Nanobody variants against a DNA starvation/stationary phase protection protein

The target was the DNA starvation/stationary phase protection protein from the Terrabacteria group.

Target sequence: MKQTELMNKYVADLAVLNVKFHNLHWNVVGENFETVHVYIEKLYDDLFLKFDEVAERIKMLGEFPKASLASYLELTTIEELDNKDYAIEETFKILQVELKTLKQMAHDIRLLADDNDDFVTVALMEDHIGAYDKEIWFIKQTLK

Starting nanobody, numbered sequentially along the chain: EVQLVESGGGLVQAGGSLRLSCVASGINSSIGNMAWYRQPPGNERDWVATIYSRGTIYADSVKGRFTVSRDNAKNTLYLQMNSLEPEDTATYYCWDYSGGIWGQGTLVTVSS

Here is the predicted structure of the unmutated complex.
Amino acid sequence: MKQTELMNKYVADLAVLNVKFHNLHWNVVGENFETVHVYIEKLYDDLFLKFDEVAERIKMLGEFPKASLASYLELTTIEELDNKDYAIEETFKILQVELKTLKQMAHDIRLLADDNDDFVTVALMEDHIGAYDKEIWFIKQTLK
Amino acid sequence: EVQLVESGGGLVQAGGSLRLSCVASGINSSIGNMAWYRQPPGNERDWVATIYSRGTIYADSVKGRFTVSRDNAKNTLYLQMNSLEPEDTATYYCWDYSGGIWGQGTLVTVSS
């Protein structure tokens, strides 16, 4: 797969996860609700910044990023959630799965970018991977 | 930690098929998103395919010939390789990004 094709899937995943994490932000239930509610907000705000960064990088590479909800749903590797209550532990497990998905996507893009001598994209993906590793670690400690 | 064991490699004639398996085990042995990589003799490791919750992404060199599938009950990832070519000769590795560990791999040799 070409680098920018994979980067467009990453843009789509970040866009869809904005909605998916909002679903969890609204619908999480349990004793630690307020803390988890605020934590999820931090996550989707951070992902929204990354969404813009990746789309702009596609532009800098001379291509048009996908920019419609229809294209995001077509390209995304993310499964959406039902609109219902989610328990605290279940919510953290879903968050962890999706952060690992984003880490995998960033890693695969990094490999293609390195092969293309696109070191700016390599650096961007390494920054994203580091951020995802930190959150995956936080969730792992929480689920113990 | 996740442990990954690849199998199913061997010698096959060009145009033939093989099915590779990757069994995941360990403390947190649930299969998440996983990938196949290969290392041709004397070359760097190349990405082959990644399986996600929705869909699978393939390198252009294998698209249409290789298919990834999984059996979650067995914690096993599969790579069905069809229409094999001599350039597919490599040691094949599976990868679980969350585990960060490579197995020993399984050698596929495609003769002309």

All structures and binding outcomes here were predicted computationally, and none was measured in an experiment.

1. Thr50Ile/Tyr52Ile changed two CDR2 residues of the starting nanobody, both hydrogen-bonded to target Asp108. Thr50 also lay against target Gln104, and Tyr52 against Thr77, Thr101, Gln104 and Met105. The variant ranked lower, so the start remained the working design. It could not be placed reliably on the target, possibly because isoleucine offered Asp108 no hydroxyl at either position.

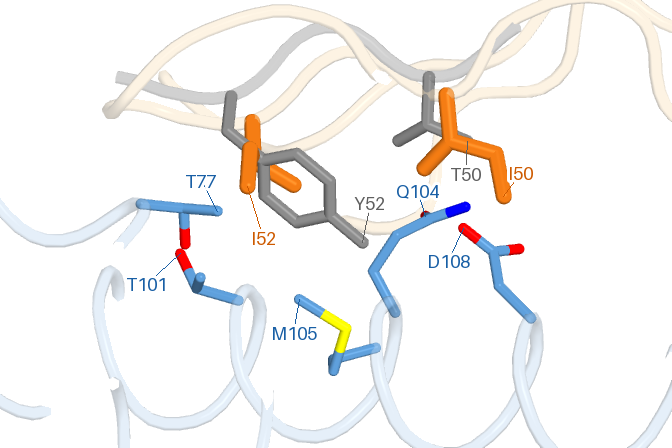
Thr50Ile/Tyr52Ile on the earlier pose, with old side chains gray, new ones orange and target residues, including Gln104 and Asp108, blue. These views use one predicted model apiece and draw its polar contacts as dashes; the description keeps to bonds found in a majority of the models.

2. Ala35Met/Tyr97Asn/Ser98Arg altered CDR1, where Ala35 grazed target Gln104, and CDR3, where Tyr97 rested on target Lys103, Gln104 and His107 and Ser98 met target Lys100. Predicted affinity decreased, and the changes were dropped. No dependable pose emerged. Losing the aromatic ring or bringing arginine near a lysine may have hurt, but the changes were not separated.

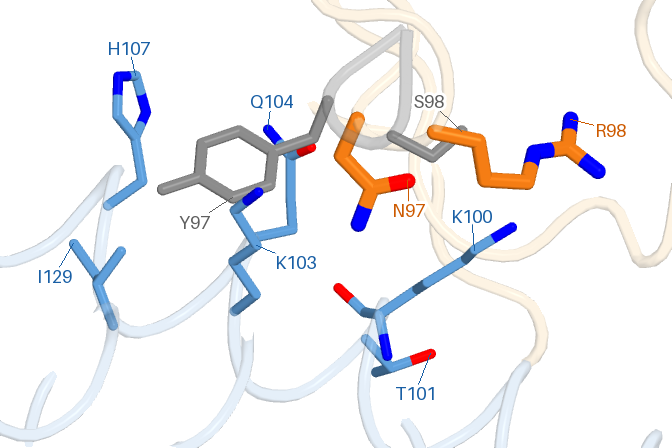
Tyr97Asn and Ser98Arg on the earlier pose, near target Lys100, Lys103, Gln104 and His107.

3. Thr50Val replaced only the threonine that touched target Gln104 and hydrogen-bonded to Asp108. The variant underperformed in silico and was set aside. Its placement was uncertain. Valine has nearly the shape of threonine, with a methyl in place of the hydroxyl, which suggested that the hydrogen bond mattered.

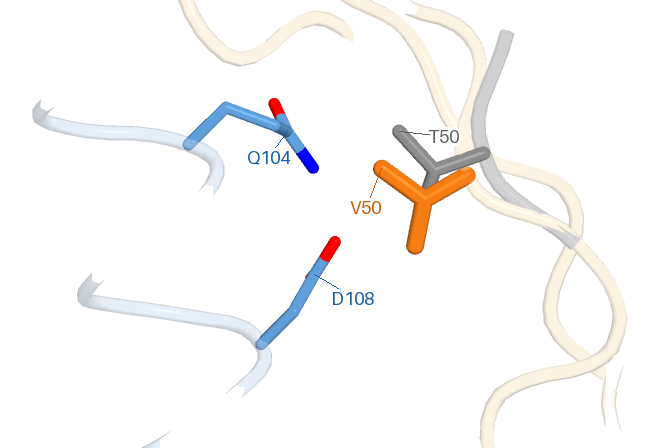
Thr50Val on the earlier pose, beside target Gln104 and Asp108.

4. Ser53Arg lengthened a CDR2 residue that only brushed target Thr77 and Glu79. The variant was predicted to bind better and became the working design. Arg53 formed a salt bridge with target Glu98, though it also approached the positive Lys20. Binder Ile57 gained contact with target Asp108, while binder Arg54 lost target Ile78. In this setting, the new charge pair may have outweighed the repulsion.

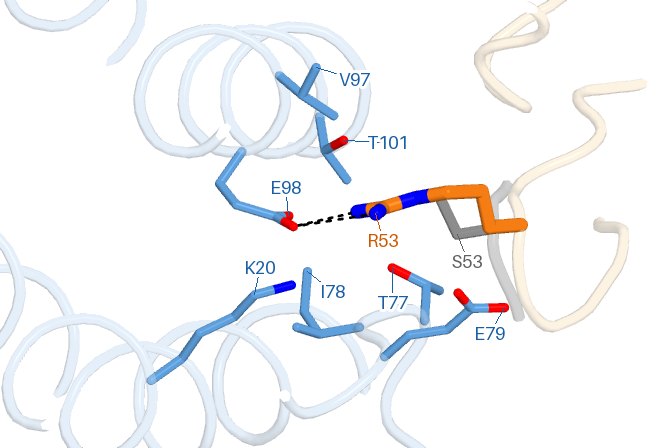
Ser53Arg among target Lys20, Thr77, Glu79 and Glu98.

5. Gly32Asn/Asn33Pro/Arg54Lys spanned CDR1 and CDR2. Gly32 had no lasting contact, Asn33 hydrogen-bonded to target Thr101, and Arg54 bonded to the target's Thr76 backbone while touching Thr77 and Glu79. The modelled interface improved, and all three changes were kept. Asn32 skimmed target Val97 and Lys100, Pro33 sat against Thr101 and Gln104, and Lys54 retained Thr77. Proline may have stiffened the loop while fitting against the target helix, although its share of the gain was not isolated.

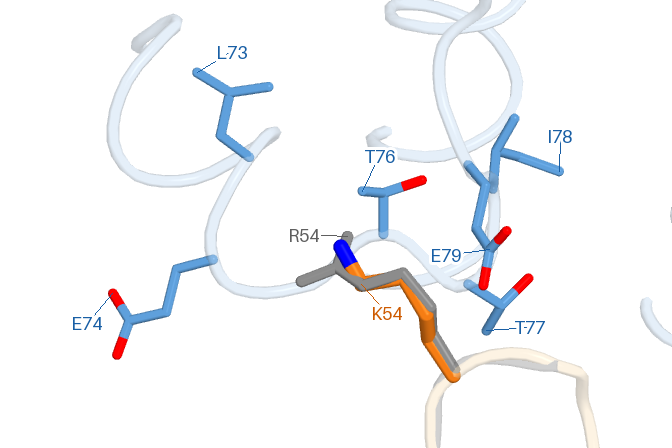
Arg54Lys beside target Leu73, Thr76, Thr77 and Glu79.

6. Ile57Val/Ser98Asp changed a CDR2 residue touching target Leu6, Lys9 and Asp108, and a CDR3 residue touching target Lys100. Predicted affinity increased, and the pair was carried forward. Val57 nestled against target Met1, Leu6 and Lys9, and Asp98 formed a salt bridge with Lys100. In the binder framework, Tyr37 gained a hydrogen bond to target Gln104 and Trp47 reached Asp108. Either the complementary charge or the smaller aliphatic side chain could have helped.

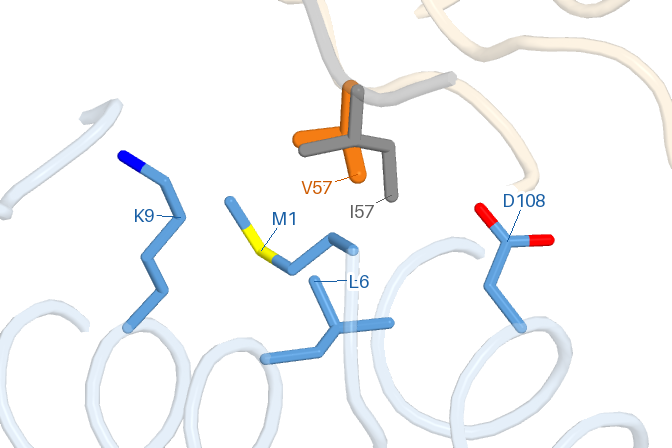
Ile57Val with target Met1, Leu6, Lys9 and Asp108.

7. Tyr52Trp enlarged the residue that lay among target Thr77, Thr101, Gln104 and Met105 and bonded to Asp108. The variant ranked far lower and was discarded. No trustworthy pose was found. The indole was probably too bulky for this site or unable to reproduce tyrosine's hydrogen bond.

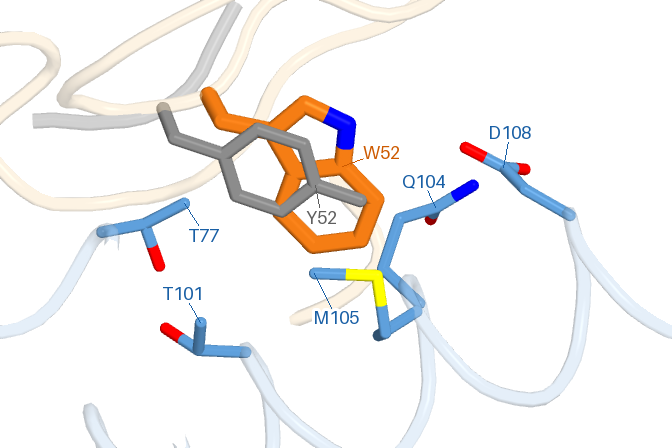
Tyr52Trp with target Thr77, Thr101, Gln104, Met105 and Asp108.

8. Tyr52Asn put a short amide in place of the same ring, which spanned the space from target Thr77 to Asp108. Predicted affinity decreased sharply, so tyrosine stayed. The binding geometry was again unresolved. Asparagine can donate hydrogen bonds, but it presumably lacked the reach and surface to fill this site.

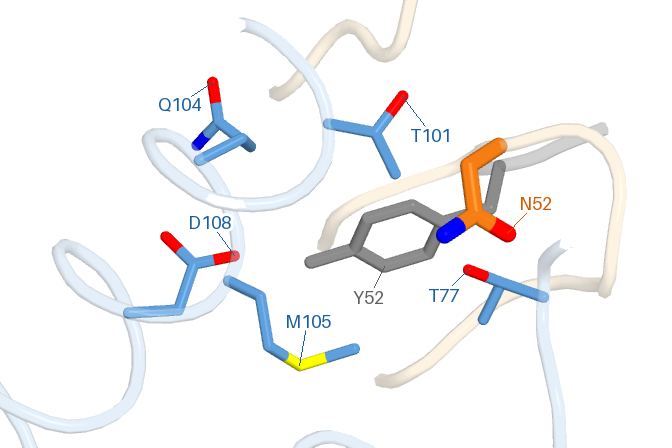
Tyr52Asn on the earlier pose, near target Thr77, Met105 and Asp108.

9. Val57Leu/Asp98Ser replaced the valine against target Met1, Leu6 and Lys9 and the aspartate paired with target Lys100. The modelled interface deteriorated greatly, and neither change was kept. The binder shifted, leaving Leu57 against target Asp108 and Leu112 and Ser98 just reaching Val97. Binder Tyr37 lost hydrogen bonds to target His107 and Asp108. The missing salt bridge, leucine's different branching, or both may have displaced it.

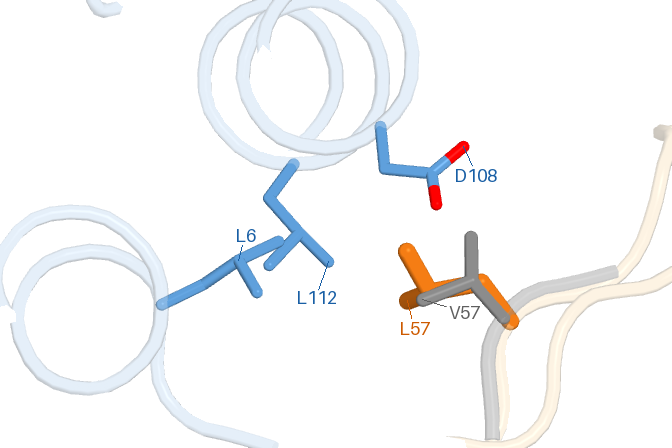
Val57Leu near target Leu6, Asp108 and Leu112, with the old binder overlaid on the new pose.

10. Gly99Ser changed a CDR3 residue with no persistent target contact. The variant outperformed the working design in silico and replaced it. Ser99 also made no regular contact, but binder Arg53 gained a hydrogen bond to target Thr101, and binder Trp95 and Tyr97 met target His107 and Gln104, respectively. Binder Tyr37 lost its bonds to those last two residues. The benefit was probably indirect, perhaps through a less flexible loop.

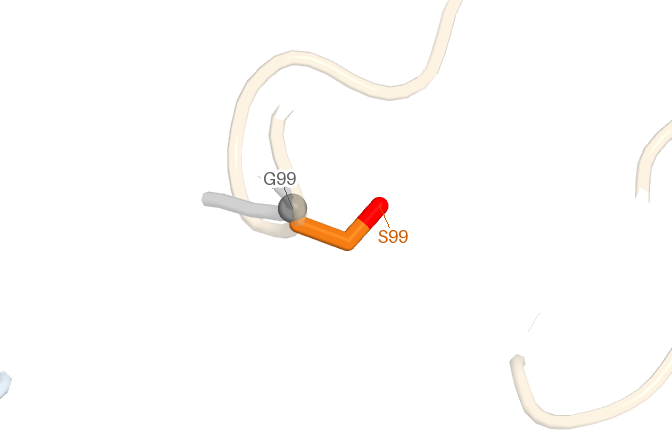
Gly99Ser, with no target residue near enough to draw.

11. Met34Ile/Gly100Asp altered CDR1 and CDR3 positions that did not steadily touch the target. The variant ranked higher and was adopted. Neither new residue engaged the target either. However, binder Tyr52 gained a bond to the target's Met105 backbone, Arg53 met target Glu79, and Lys54 bonded backbone to backbone with target Thr77. Binder Tyr37 lost target Leu111, and Arg53 lost its bond to Thr101. The changes may have subtly reseated the loops.

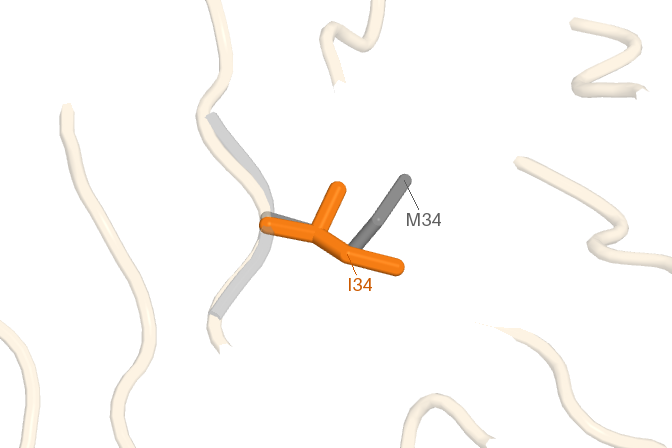
Met34Ile, with no target residue within drawing range.

12. Tyr52Arg/Trp95Arg replaced the tyrosine bonded to target Met105 and Asp108 and the CDR3 tryptophan resting on target His107. The variant was predicted to bind far worse and was dropped. In a shifted pose, Arg52 lay along target Thr77 to Glu79 and paired with Glu98 near Lys20, while Arg95 bonded to target Gln104. Binder Pro33 lost target Thr101, and Lys54 lost its backbone bond. The new polar contacts apparently could not replace those of the aromatic residues.

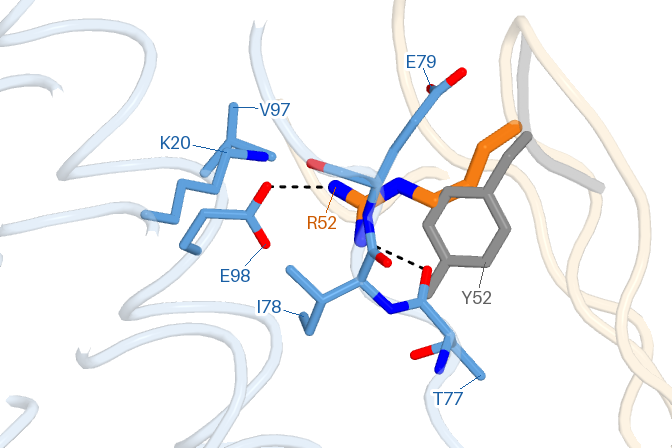
Tyr52Arg near target Lys20, Thr77, Glu79 and Glu98, with the old binder overlaid on the new pose.

13. Arg53Ser reverted an arginine that by now formed a salt bridge with target Glu79, still close to Lys20. Predicted affinity was essentially unchanged, and the working design kept Arg53. Ser53 lightly touched target Thr77 and Glu79. Binder Lys54 gained a bond to the target's Leu73 backbone, while Tyr52 lost its bond to Met105. Arginine's earlier advantage seemed to depend on context, with attraction and repulsion perhaps now cancelling.

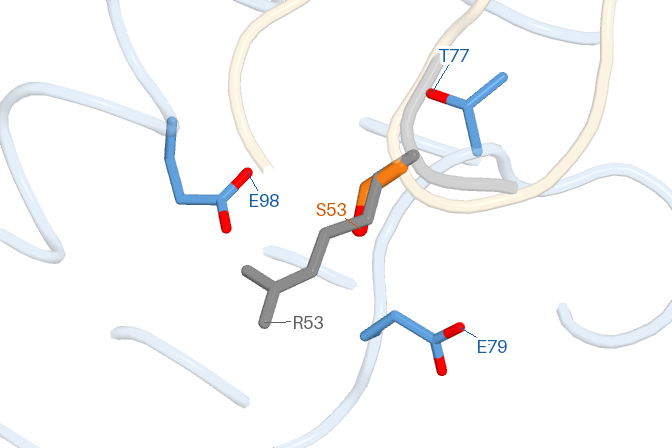
Arg53Ser beside target Thr77, Glu79 and Glu98.

14. Thr50Tyr introduced a ring where threonine touched target Gln104 and bonded to Asp108. The variant underperformed heavily in silico and was not retained. It had no reliable placement. Together with Thr50Val, this suggested that the site needed a hydroxyl on a small side chain.

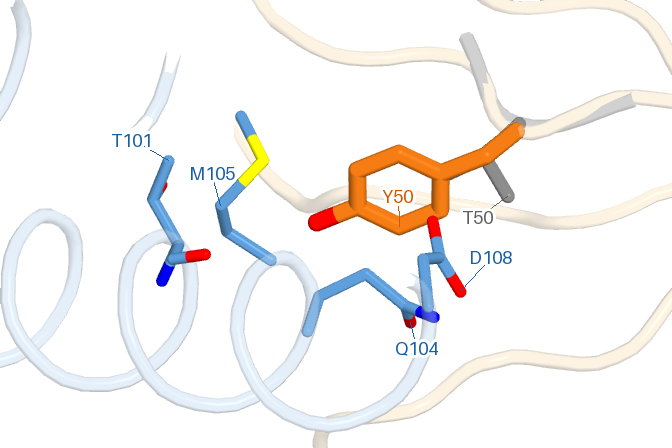
Thr50Tyr on the earlier pose, near target Thr101, Gln104, Met105 and Asp108.

15. Asn32Asp/Pro33Ala changed the asparagine skimming target Val97 and Lys100 and the proline against target Thr101 and Gln104. The variant ranked lower, leaving the working design intact. Asp32 grazed only Val97, and Ala33 kept only Gln104. Binder Tyr52 lost its bond to target Met105, and Arg53 no longer lay against Glu79. A looser CDR1 was a plausible cause, though either change could have contributed.

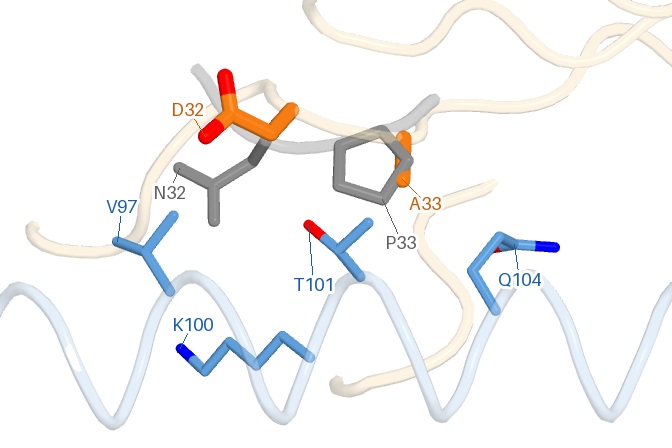
Asn32Asp/Pro33Ala with target Val97, Lys100, Thr101 and Gln104.

16. Pro33Thr changed just the proline contacting target Thr101 and Gln104. The modelled interface deteriorated markedly, so proline stayed. Thr33 touched only Gln104. Binder Arg53 gained a bond to target Thr101, but Lys54 lost its Thr77 backbone bond and Glu79 contact, and Asp98 lost a salt bridge to target Lys103. Proline's rigid ring likely helped seat the neighbouring loops as well as its own.

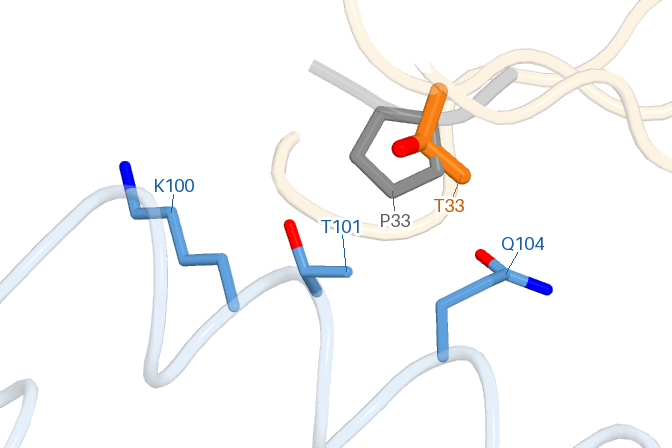
Pro33Thr with target Lys100, Thr101 and Gln104.

The best design was variant 11, which ranked far higher than the start and had a confidently predicted interface. It carried Gly32Asn/Asn33Pro/Met34Ile/Ser53Arg/Arg54Lys/Ile57Val/Ser98Asp/Gly99Ser/Gly100Asp.

Final sequence: EVQLVESGGGLVQAGGSLRLSCVASGINSSINPIAWYRQPPGNERDWVATIYRKGTVYADSVKGRFTVSRDNAKNTLYLQMNSLEPEDTATYYCWDYDSDIWGQGTLVTVSS

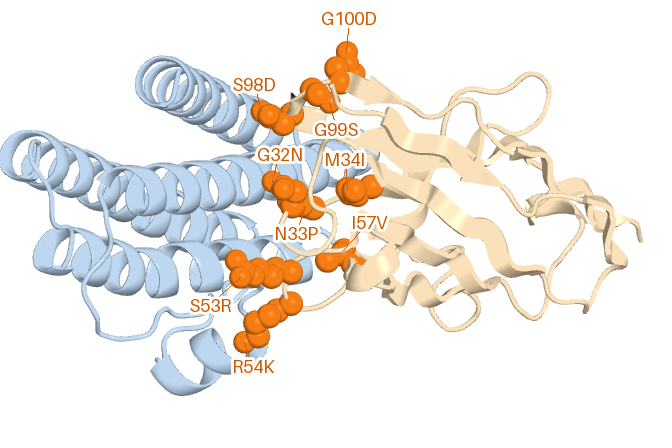
The final complex, with the target pale blue, the binder pale orange and side chains that differ from the start as orange spheres.

The predictions favored a binder centred on the target helix from Lys100 to Leu111. They preferred a small hydroxyl-bearing threonine at binder position 50 and tyrosine at 52, both bonded to target Asp108, with proline at 33 against target Thr101 and Gln104. Changes made in combination also supported aromatic Trp95 and Tyr97 against target His107, acidic Asp98 near target Lys100 and Lys103, and compact Val57 by the target's N terminus. Binder position 53 accepted arginine or serine in the final setting, while Ser99 and the Ile34/Asp100 pair appeared to help indirectly. The predictions argued against removing the hydroxyl or adding bulk at 50, exchanging Tyr52 even for another aromatic, replacing Pro33, and combinations that stripped CDR3 of an aromatic contact or its salt bridge.